# A nanobody against a Methanobrevibacter protein adenylyltransferase

The starting design is a nanobody (VHH) modelled against a protein adenylyltransferase from Methanobrevibacter, or possibly one domain of it. Every structure and every effect on binding described here comes from computational prediction, and none has been measured.

Target sequence: MIHKTQLSKSKNSNKRKQIAIDFANSLNNPEIEKIILFGSVARGEDNKDSDIDILIVTFNVDDDLMIEDEIYGKTFDILLETGEYLSVKMIDSEHYKRHINFSFYKNIEKDGVLIG

Starting nanobody: QVQLVESGGGLVQAGGSLRLSCTASGRTISGFPVAWFRQAPGKERDRVSAILHDGSFIWYHDSVKGRFTISRDNAKNTVYLQMNSLKPEDTAVYYCAAVDAPSDDDDEPELYWGQGTQVTVSS

Folding the sequences together gives this model.
């Protein structure tokens, strides 16, 4: 679909969604299983006051401090460059699977957008 | 128009403490994220710490974690940096900056800087 492809790549796409995609593409940590954009930005209902809500699902690894330092350094830089705040939550894959039916994770499965 | 003024800098011996203040005038900064930076002689400006408008996110550079504490008092239009266990390596001009996110999605954010306050840590 030419129309669908152009909309996904045009400047008419949501600015906040593109910021989230760029953030996800900047991460190359092998401990990351997937990166999911959720909340109002994923639903296209965001405004200037909206956070950019991101869930990072990690493989079950013990060293979260290195991932956290990289992530929060990048969110600081993005905040300065764009004025947008990326609200990042991290969970391991087993926790995500066990809790898929809770309202929070159910909404992510319904409305979330895989970005990395 | 927002004007930021840093204060609280000075000369202190290693191991000592200082509390920096970043006070805004002209407009409230209660809705603005605020960050502290520092620039040592001959070095590029480094990130030190940041605090979101409501305090829900706080960031520290690894070199200051456990020694520095950022806080804000929105009623006083002021952000603080408490600096403990100071080292000679902390010697720099310290700047605060506030990020004004635009009301229009197409506008770029405005970044307001203070003039800086000198911190000198002697051995």
């Amino acid at each position: 679909m030419i129309h669908k492809t152009q909309l996904s790549k045009s400047k008419n796409s949501n600015k906040r969604k593109q910021i989230a995609i760029d953030f996800a593409n900047s991460l190359n940590n092998p401990e990351i299983e997937k990166i999911i954009l959720f909340g109002s930005v994923a639903r296209g209902e965001d405004n200037k006051d909206s956070d950019i809500d991101i869930l990072i699902v990690t493989f079950n690894v013990d060293d979260d401090l290195m991932i956290e330092d990289e992530i929060y350094g990048k969110t600081f830089d993005i905040l300065l460059e764009t004025g947008e705040y990326l609200s990042v939550k991290m969970i391991d894959s087993e926790h995500y699977k066990r809790h898929i039916n809770f309202s929070f994770y159910k909404n992510i499965e319904k409305d979330g957008v895989l970005i990395g | 128009q927002v004007q930021l003024v840093e204060s609280g800098g000075g000369l202190v011996q290693a191991g000592g403490s200082l509390r920096l203040s970043c006070t805004a005038s002209g407009r409230t900064i209660s809705g603005f994220p605020v960050a502290w930076f520092r620039q040592a002689p001959g070095k590029e400006r480094d990130r030190v710490s940041a605090i979101l408008h409501d305090g829900s996110f706080i960031w520290y550079h690894d070199s200051v974690k456990g020694r520095f504490t950022i806080s804000r008092d929105n009623a006083k239009n002021t952000v603080y940096l408490q600096m403990n266990s100071l080292k000679p390596e902390d010697t720099a001009v310290y700047y605060c900056a506030a990020v004004d996110a635009p009301s229009d999605d197409d506008d770029e954010p405005e970044l307001y800087w203070g003039q800086g306050t000198q911190v000198t840590v002697s051995s």

Residues are numbered sequentially along each chain, without an antibody numbering scheme.

The nanobody lies across a target helix. Its CDR1 residues Pro33 and Ala35 and framework Phe37 meet target Leu79, Phe76 and Leu80, respectively. In CDR2, Ala50, Leu52, Phe57 and Trp59 cover a patch formed by target Tyr72, Phe76, Leu79 and Tyr85. Framework Arg47 and Lys65 form salt bridges with target Asp77 and Asp69, while CDR3 reaches target Lys15, Arg16 and Thr82.

Each trial edits the template, meaning the best design so far, and is compared with it. Edits always refer to the nanobody.

## CDR3 and the edge of CDR2

Trial 1, p.Val99Glu + p.Asp105Arg, is predicted to bind worse. In the template's CDR3, Val99 grazes target Leu79, Leu80 and Gly83, and Asp105 forms a salt bridge with target Arg16. The variant cannot be placed confidently, so its contacts are unknown. A carboxylate beside leucines and an arginine facing another arginine are both plausible liabilities.

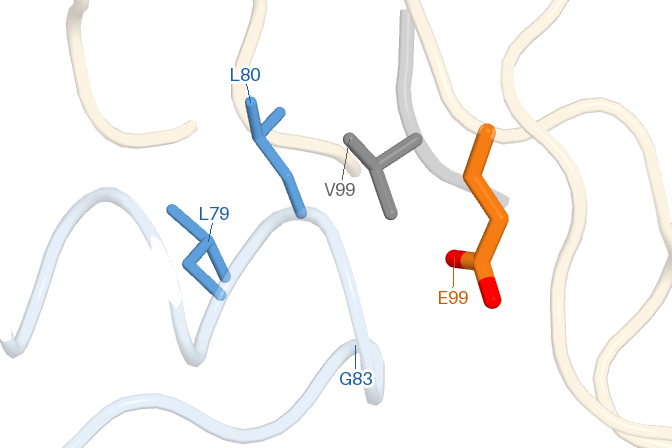
The p.Val99Glu edit overlaid on the template's pose near target Leu79, Leu80 and Gly83, with the old side chain gray, the new one orange and target residues blue. These views use one predicted model apiece and draw its polar contacts as dashes; the text goes by what most predictions agree on, which may be fewer bonds.

Trial 2 combines p.Asp105His + p.Pro109Trp and is also predicted to bind worse. Histidine removes the negative charge facing target Arg16, and tryptophan puts a bulky ring where the compact CDR3 proline rests against target Thr82. No reliable pose emerges to show which matters.

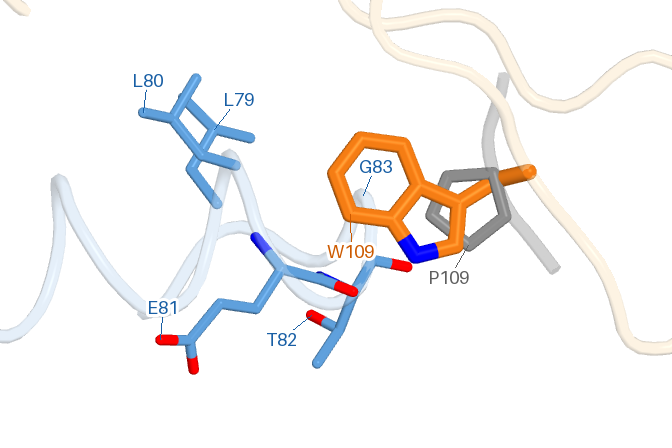
The p.Pro109Trp edit overlaid on the template's pose beside target residues Leu79 to Gly83.

For trial 3, p.Phe57Ser + p.Asp107Ala, the prediction is worse binding. Phe57 lies against target Tyr72 and Tyr85, whereas Asp107 in CDR3 only brushes target Lys15. The variant's placement is uncertain, but a small polar serine may cover the tyrosines poorly.

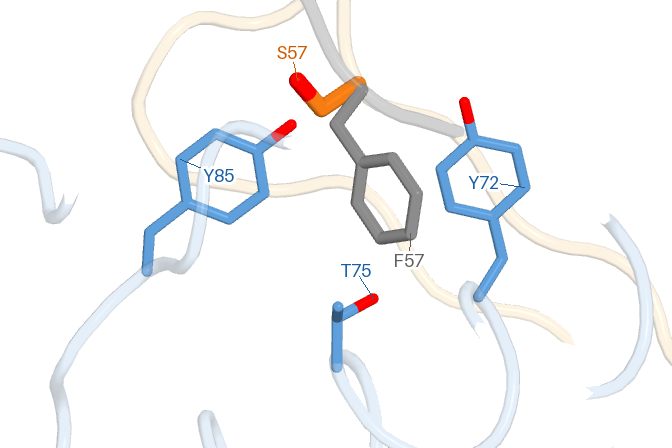
The p.Phe57Ser edit overlaid on the template's pose near target Tyr72, Thr75 and Tyr85.

Trial 4, p.Val99Glu + p.Pro102Ile, is predicted to bind worse, again without a dependable pose. Pro102 in CDR3 has only marginal contact with target Lys48. Glu99 has now appeared in two unfavorable pairs, which suggests, without proving it, that charge is unwelcome beside the target's leucines.

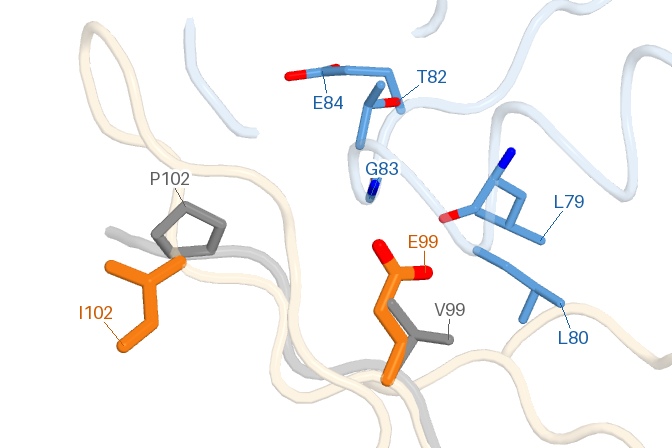
The p.Val99Glu + p.Pro102Ile variant overlaid on the template's pose near target Leu79, Leu80 and Gly83.

With p.Phe57Leu + p.Pro109Ala, trial 5 is expected to bind worse. Leucine replaces the ring against target Tyr72 and Tyr85, and alanine loosens the backbone beside target Thr82. Both edits stay nonpolar, yet the model finds no convincing arrangement, and the cause remains open.

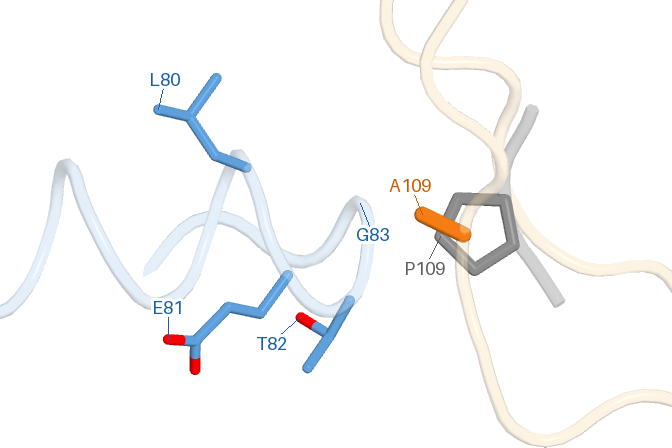
The p.Pro109Ala edit beside target Leu80, Glu81, Thr82 and Gly83.

## The face over the target helix

Trial 6, p.Trp59Glu + p.Ala101His, is predicted to bind worse. Trp59 spreads over target Tyr72 and Phe76, while Ala101 in CDR3 just reaches target Gly83. The variant has no trustworthy pose. Exchanging a broad aromatic surface for a charge probably sacrifices hydrophobic burial, though the histidine could contribute.

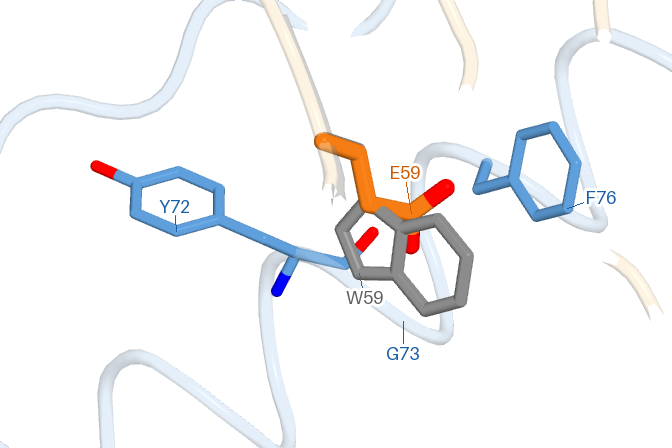
The p.Trp59Glu edit overlaid on the template's pose near target Tyr72, Gly73 and Phe76.

Trial 7 makes p.Leu52Asp + p.Pro109Thr, and predicted binding is worse. Leu52 sits against target Leu79 and Tyr85, where an aspartate would have to shed water without an obvious charged partner. Threonine also alters the contact with target Thr82. With the pose unresolved, these are only inferences.

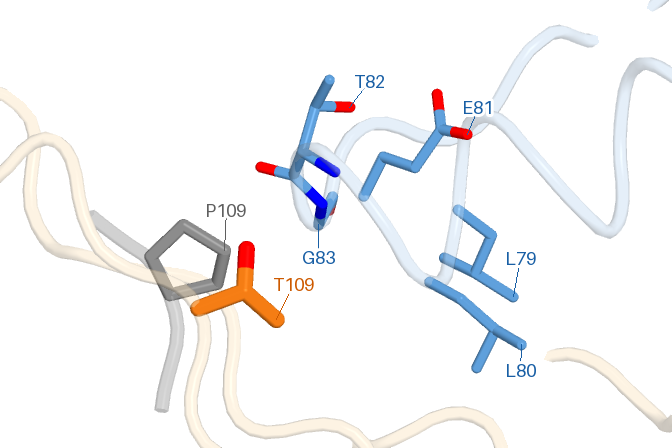
The p.Pro109Thr edit beside target residues Leu79 to Gly83.

In trial 8, p.Pro33Arg + p.Leu52Tyr is predicted to bind worse. Both original residues touch target Leu79, and both replacements are larger and more polar. They may crowd this nonpolar spot, but the model cannot settle on a complex.

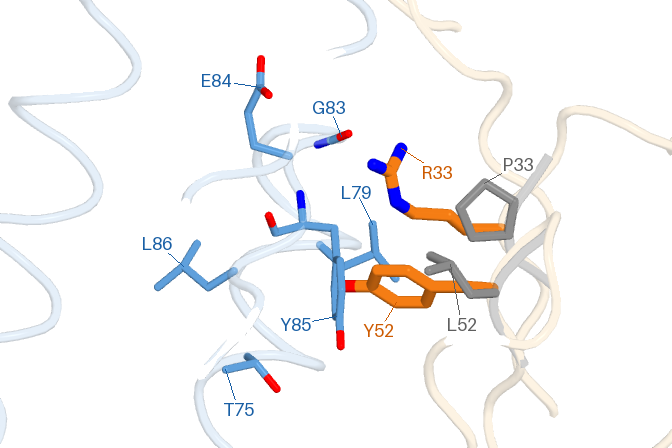
The p.Pro33Arg + p.Leu52Tyr variant overlaid on the template's pose near target Thr75, Leu79 and Tyr85.

Trial 9, p.Ala50Trp + p.Val99Lys, is expected to bind worse and likewise lacks a reliable pose. Ala50 lies directly against target Phe76, probably leaving little room for tryptophan. Lysine brings charge near target Leu79 and Leu80, as glutamate did with the opposite sign.

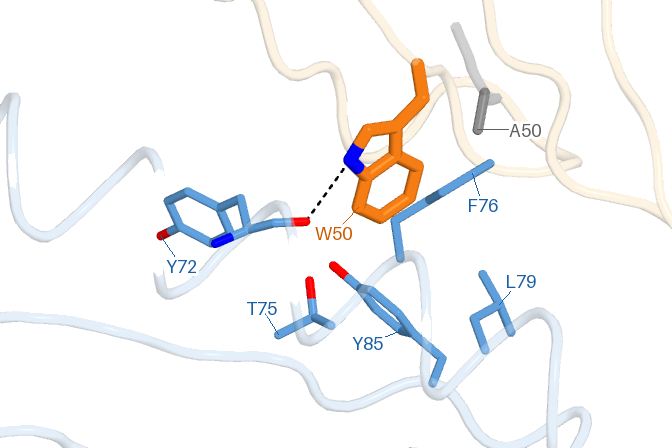
The p.Ala50Trp edit among target Tyr72, Phe76, Leu79 and Tyr85.

Trial 10, p.Phe57Val + p.Glu110Tyr, is predicted to bind better. The pose shifts, and Val57 meets target Tyr72 and Phe76, where Phe57 met Tyr72 and Tyr85. In CDR3, Glu110 had no stable partner, but Tyr110 lies along Lys4, Thr5 and Gln6 of the target's N-terminal strand.

Elsewhere, the nanobody's Ala35 moves from target Phe76 to Leu80, its Asp105 loses the salt bridge with target Arg16, and its Pro109 leaves target Thr82. The new strand contact plausibly outweighs these losses, although neither edit is tested alone. This variant becomes the template.

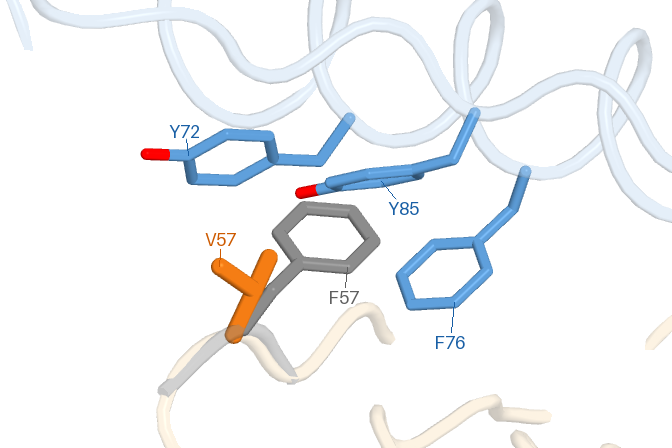
The p.Phe57Val edit near target Tyr72, Phe76 and Tyr85, with the old nanobody overlaid on the new pose.

## CDR3 beside the N-terminal strand

Trial 11, p.Ser103Thr + p.Tyr110Gly, is predicted to bind worse. Ser103 in CDR3 has a backbone hydrogen bond with target Lys48, which Thr103 hardly reaches. Gly110 keeps none of the tyrosine's strand contacts. The pose shifts and the nanobody's Ala35 returns to target Phe76, suggesting that the edited side chains help hold the template's orientation.

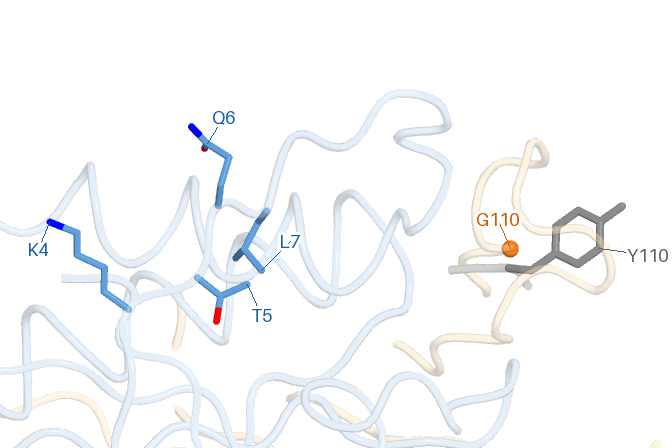
The p.Tyr110Gly edit beside target Lys4, Thr5, Gln6 and Leu7.

Trial 12, p.Pro109Gly + p.Tyr112Phe, is predicted to bind far worse. In the template, Pro109 shares a backbone hydrogen bond with target Leu7 and nestles against Leu7 and Lys9, while Tyr112 rests on target Ile2 and Lys4. The variant cannot be positioned with confidence. Glycine removes side-chain packing and adds flexibility, which may unsettle CDR3, but the lost tyrosine hydroxyl could matter too.

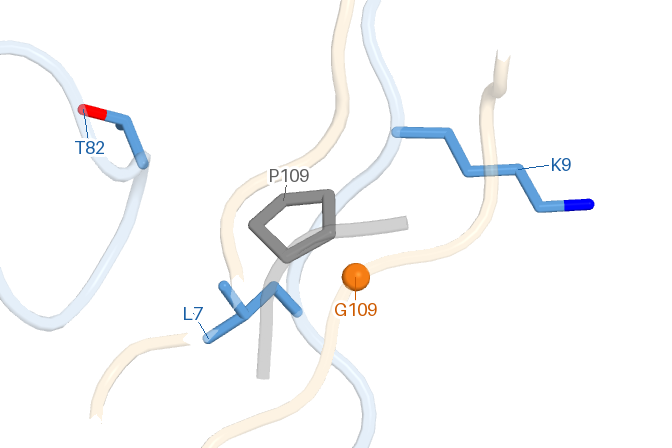
The p.Pro109Gly edit near target Leu7, Lys9 and Thr82.

For p.Glu108Thr + p.Tyr110Leu in trial 13, binding is predicted to be worse. Glu108 hydrogen-bonds to target Gln6, and Tyr110 covers the same stretch of strand. Neither replacement keeps a steady contact, and the pose shifts. Threonine may be too short, and leucine a poor substitute for a flat ring.

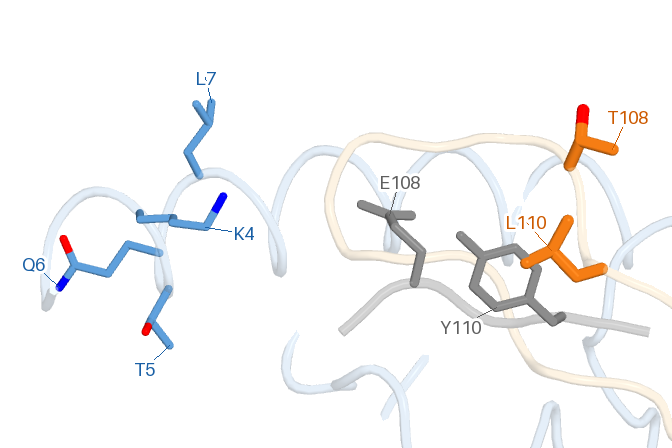
The p.Glu108Thr + p.Tyr110Leu variant beside target Lys4, Thr5, Gln6 and Leu7.

Trial 14, p.Val57Leu + p.Tyr110Glu, is expected to bind worse. Leu57 touches target Tyr72 and Tyr85, as the original phenylalanine did, giving up valine's contact with Phe76. The restored Glu110 again finds no lasting partner, and the pose shifts. Tyrosine's loss is a recurring suspect, but position 57 changes with it.

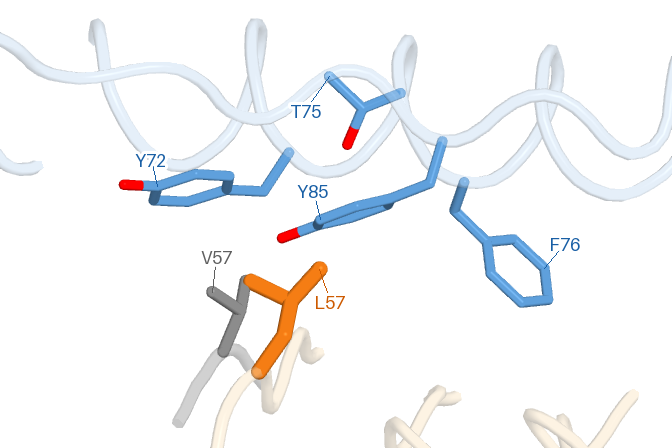
The p.Val57Leu edit near target Tyr72, Thr75, Phe76 and Tyr85.

Trial 15 introduces p.Pro109Phe + p.Tyr110Phe and is predicted to bind worse. Phe109 keeps the backbone bond to target Leu7 and extends its contacts to target Ser8, Glu81, Thr82 and Gly83. Phe110, however, retains only target Gln6, losing Lys4 and Thr5. The missing hydroxyl or the bulkier neighbor may displace its ring, so broader contact at one position need not improve the whole.

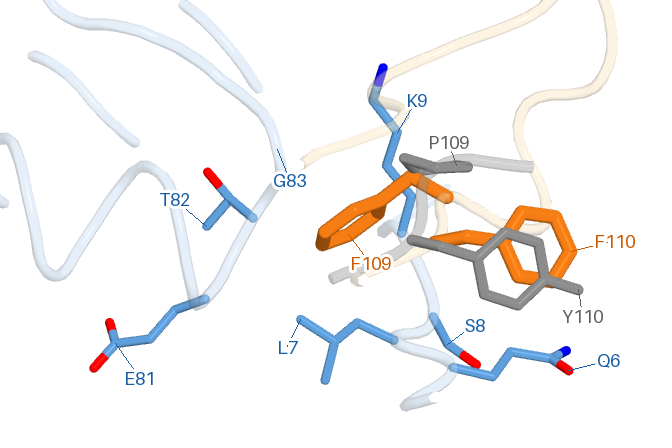
The p.Pro109Phe + p.Tyr110Phe variant near target Gln6, Leu7, Lys9 and Thr82.

## The loops around the rim

Trial 16, p.Gly31Thr + p.Pro109Val, is predicted to bind better. Position 31 in CDR1 makes no steady target contact before or after. Val109 preserves proline's backbone bond with target Leu7 and its fit against Leu7 and Lys9, while the nanobody's Asp105 loses a salt bridge with target Lys48. The contacts do not explain the gain, though valine's preference for an extended backbone may suit this segment. Both edits enter the template.

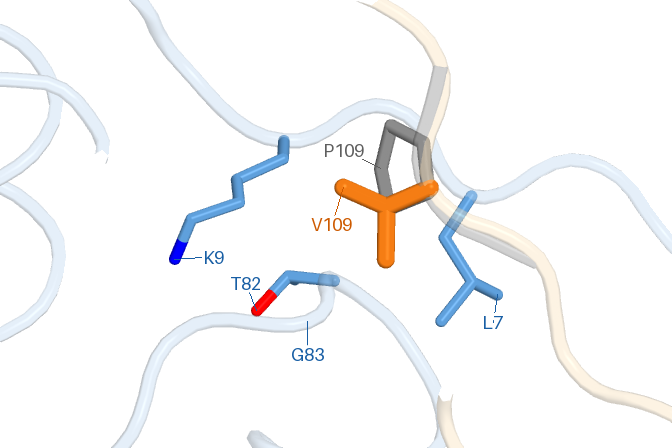
The p.Pro109Val edit near target Leu7, Lys9, Thr82 and Gly83.

With p.Val99Ala + p.Glu108Gln, trial 17 is predicted to bind far worse. Val99 now sits firmly against target Leu79 and Leu80, and Glu108 hydrogen-bonds to target Gln6. Alanine would shrink that nonpolar contact, while glutamine changes the charge and hydrogen-bonding pattern. No credible pose is available to separate the effects.

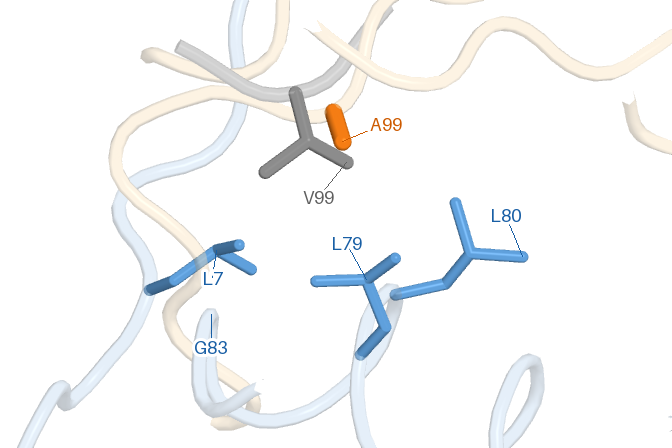
The p.Val99Ala edit overlaid on the template's pose near target Leu7, Leu79, Leu80 and Gly83.

Trial 18, p.Pro33Ala + p.Pro102Gly, is predicted to bind better. Ala33 only skims target Leu79, which proline contacted more fully. Gly102 gives up faint contacts with target Lys9, Lys48 and Asp49. Contacts alone offer no explanation, but removing the prolines may let the loops settle more comfortably. The pair is carried forward.

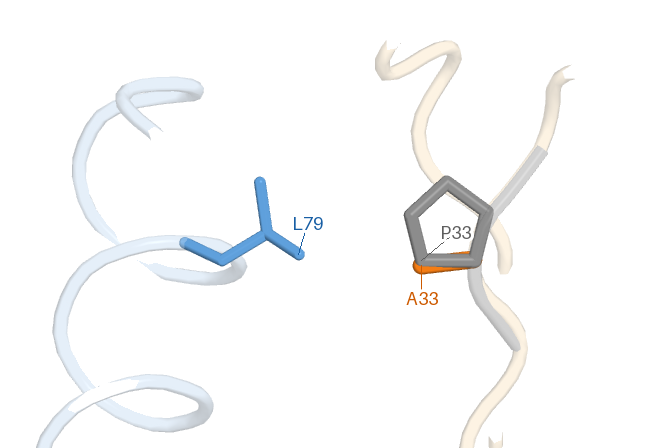
The p.Pro33Ala edit beside target Leu79.

Trial 19, p.Leu52Tyr + p.Ser103Pro, is predicted to bind worse. Tyr52 keeps leucine's contact with target Tyr85 and adds a hydrogen bond to target Thr75. Pro103 loses serine's hydrogen bond with target Asp49, and the neighboring Asp104 loses its backbone bond with target Lys48. The CDR3 losses may outweigh the new bond, although tyrosine's bulk could also carry a cost.

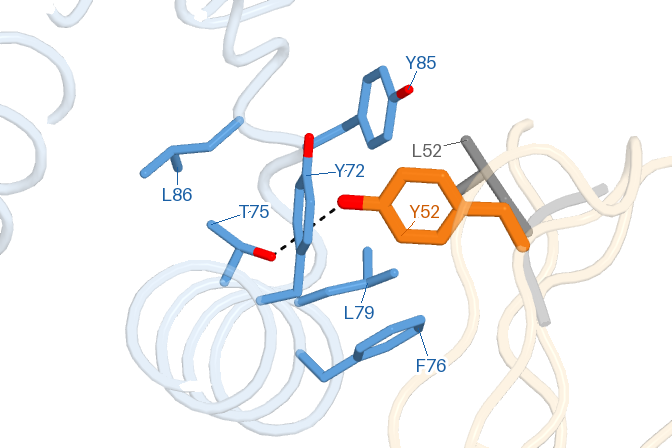
The p.Leu52Tyr edit near target Thr75, Leu79 and Tyr85.

## The assembled interface

The best design overall comes from trial 18 and carries p.Gly31Thr + p.Pro33Ala + p.Phe57Val + p.Pro102Gly + p.Pro109Val + p.Glu110Tyr. It is predicted to bind far better than the starting design, with moderate confidence in the modelled interface.

Final nanobody: QVQLVESGGGLVQAGGSLRLSCTASGRTISTFAVAWFRQAPGKERDRVSAILHDGSVIWYHDSVKGRFTISRDNAKNTVYLQMNSLKPEDTAVYYCAAVDAGSDDDDEVYLYWGQGTQVTVSS

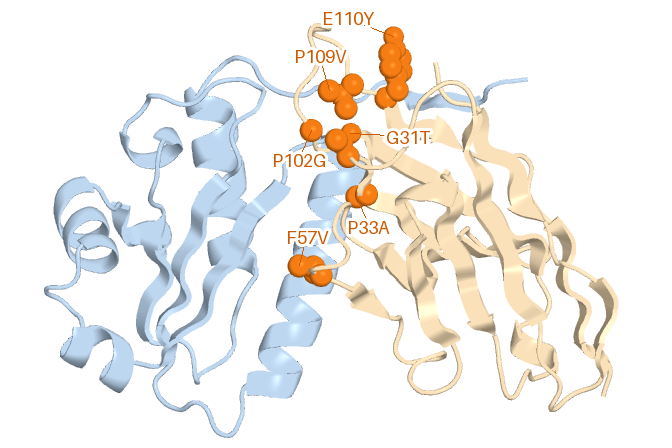
The whole final complex, with the target pale blue, the nanobody pale orange and side chains that differ from the start shown as orange spheres.

Against the target helix and nearby Tyr85, the predictions favor a nonpolar surface of well-matched size. On the nanobody, that means small Ala35 and Ala50, aliphatic Leu52, Val57 and Val99, and aromatic Phe37 and Trp59. Its Arg47 and Lys65 supply positive charges for target Asp77 and Asp69, although these were never varied.

Along the target's N-terminal segment, the predictions favor an extended CDR3. The nanobody's Val109, Leu111 and adjoining framework Trp113 pair backbone to backbone with target Leu7, Thr5 and His3, while Tyr110 and Tyr112 cover target Ile2, Lys4 and Gln6. Ser103 provides a small hydrogen-bonding side chain for target Asp49, and Glu108 is worth retaining.

Because all edits came in pairs, advice on single positions remains an inference. The predictions disfavor charge at nanobody positions 52, 59 and 99, bulk at 33 and 50, a smaller side chain at 99, glycine or large rings at 109, and every tested replacement of Tyr110.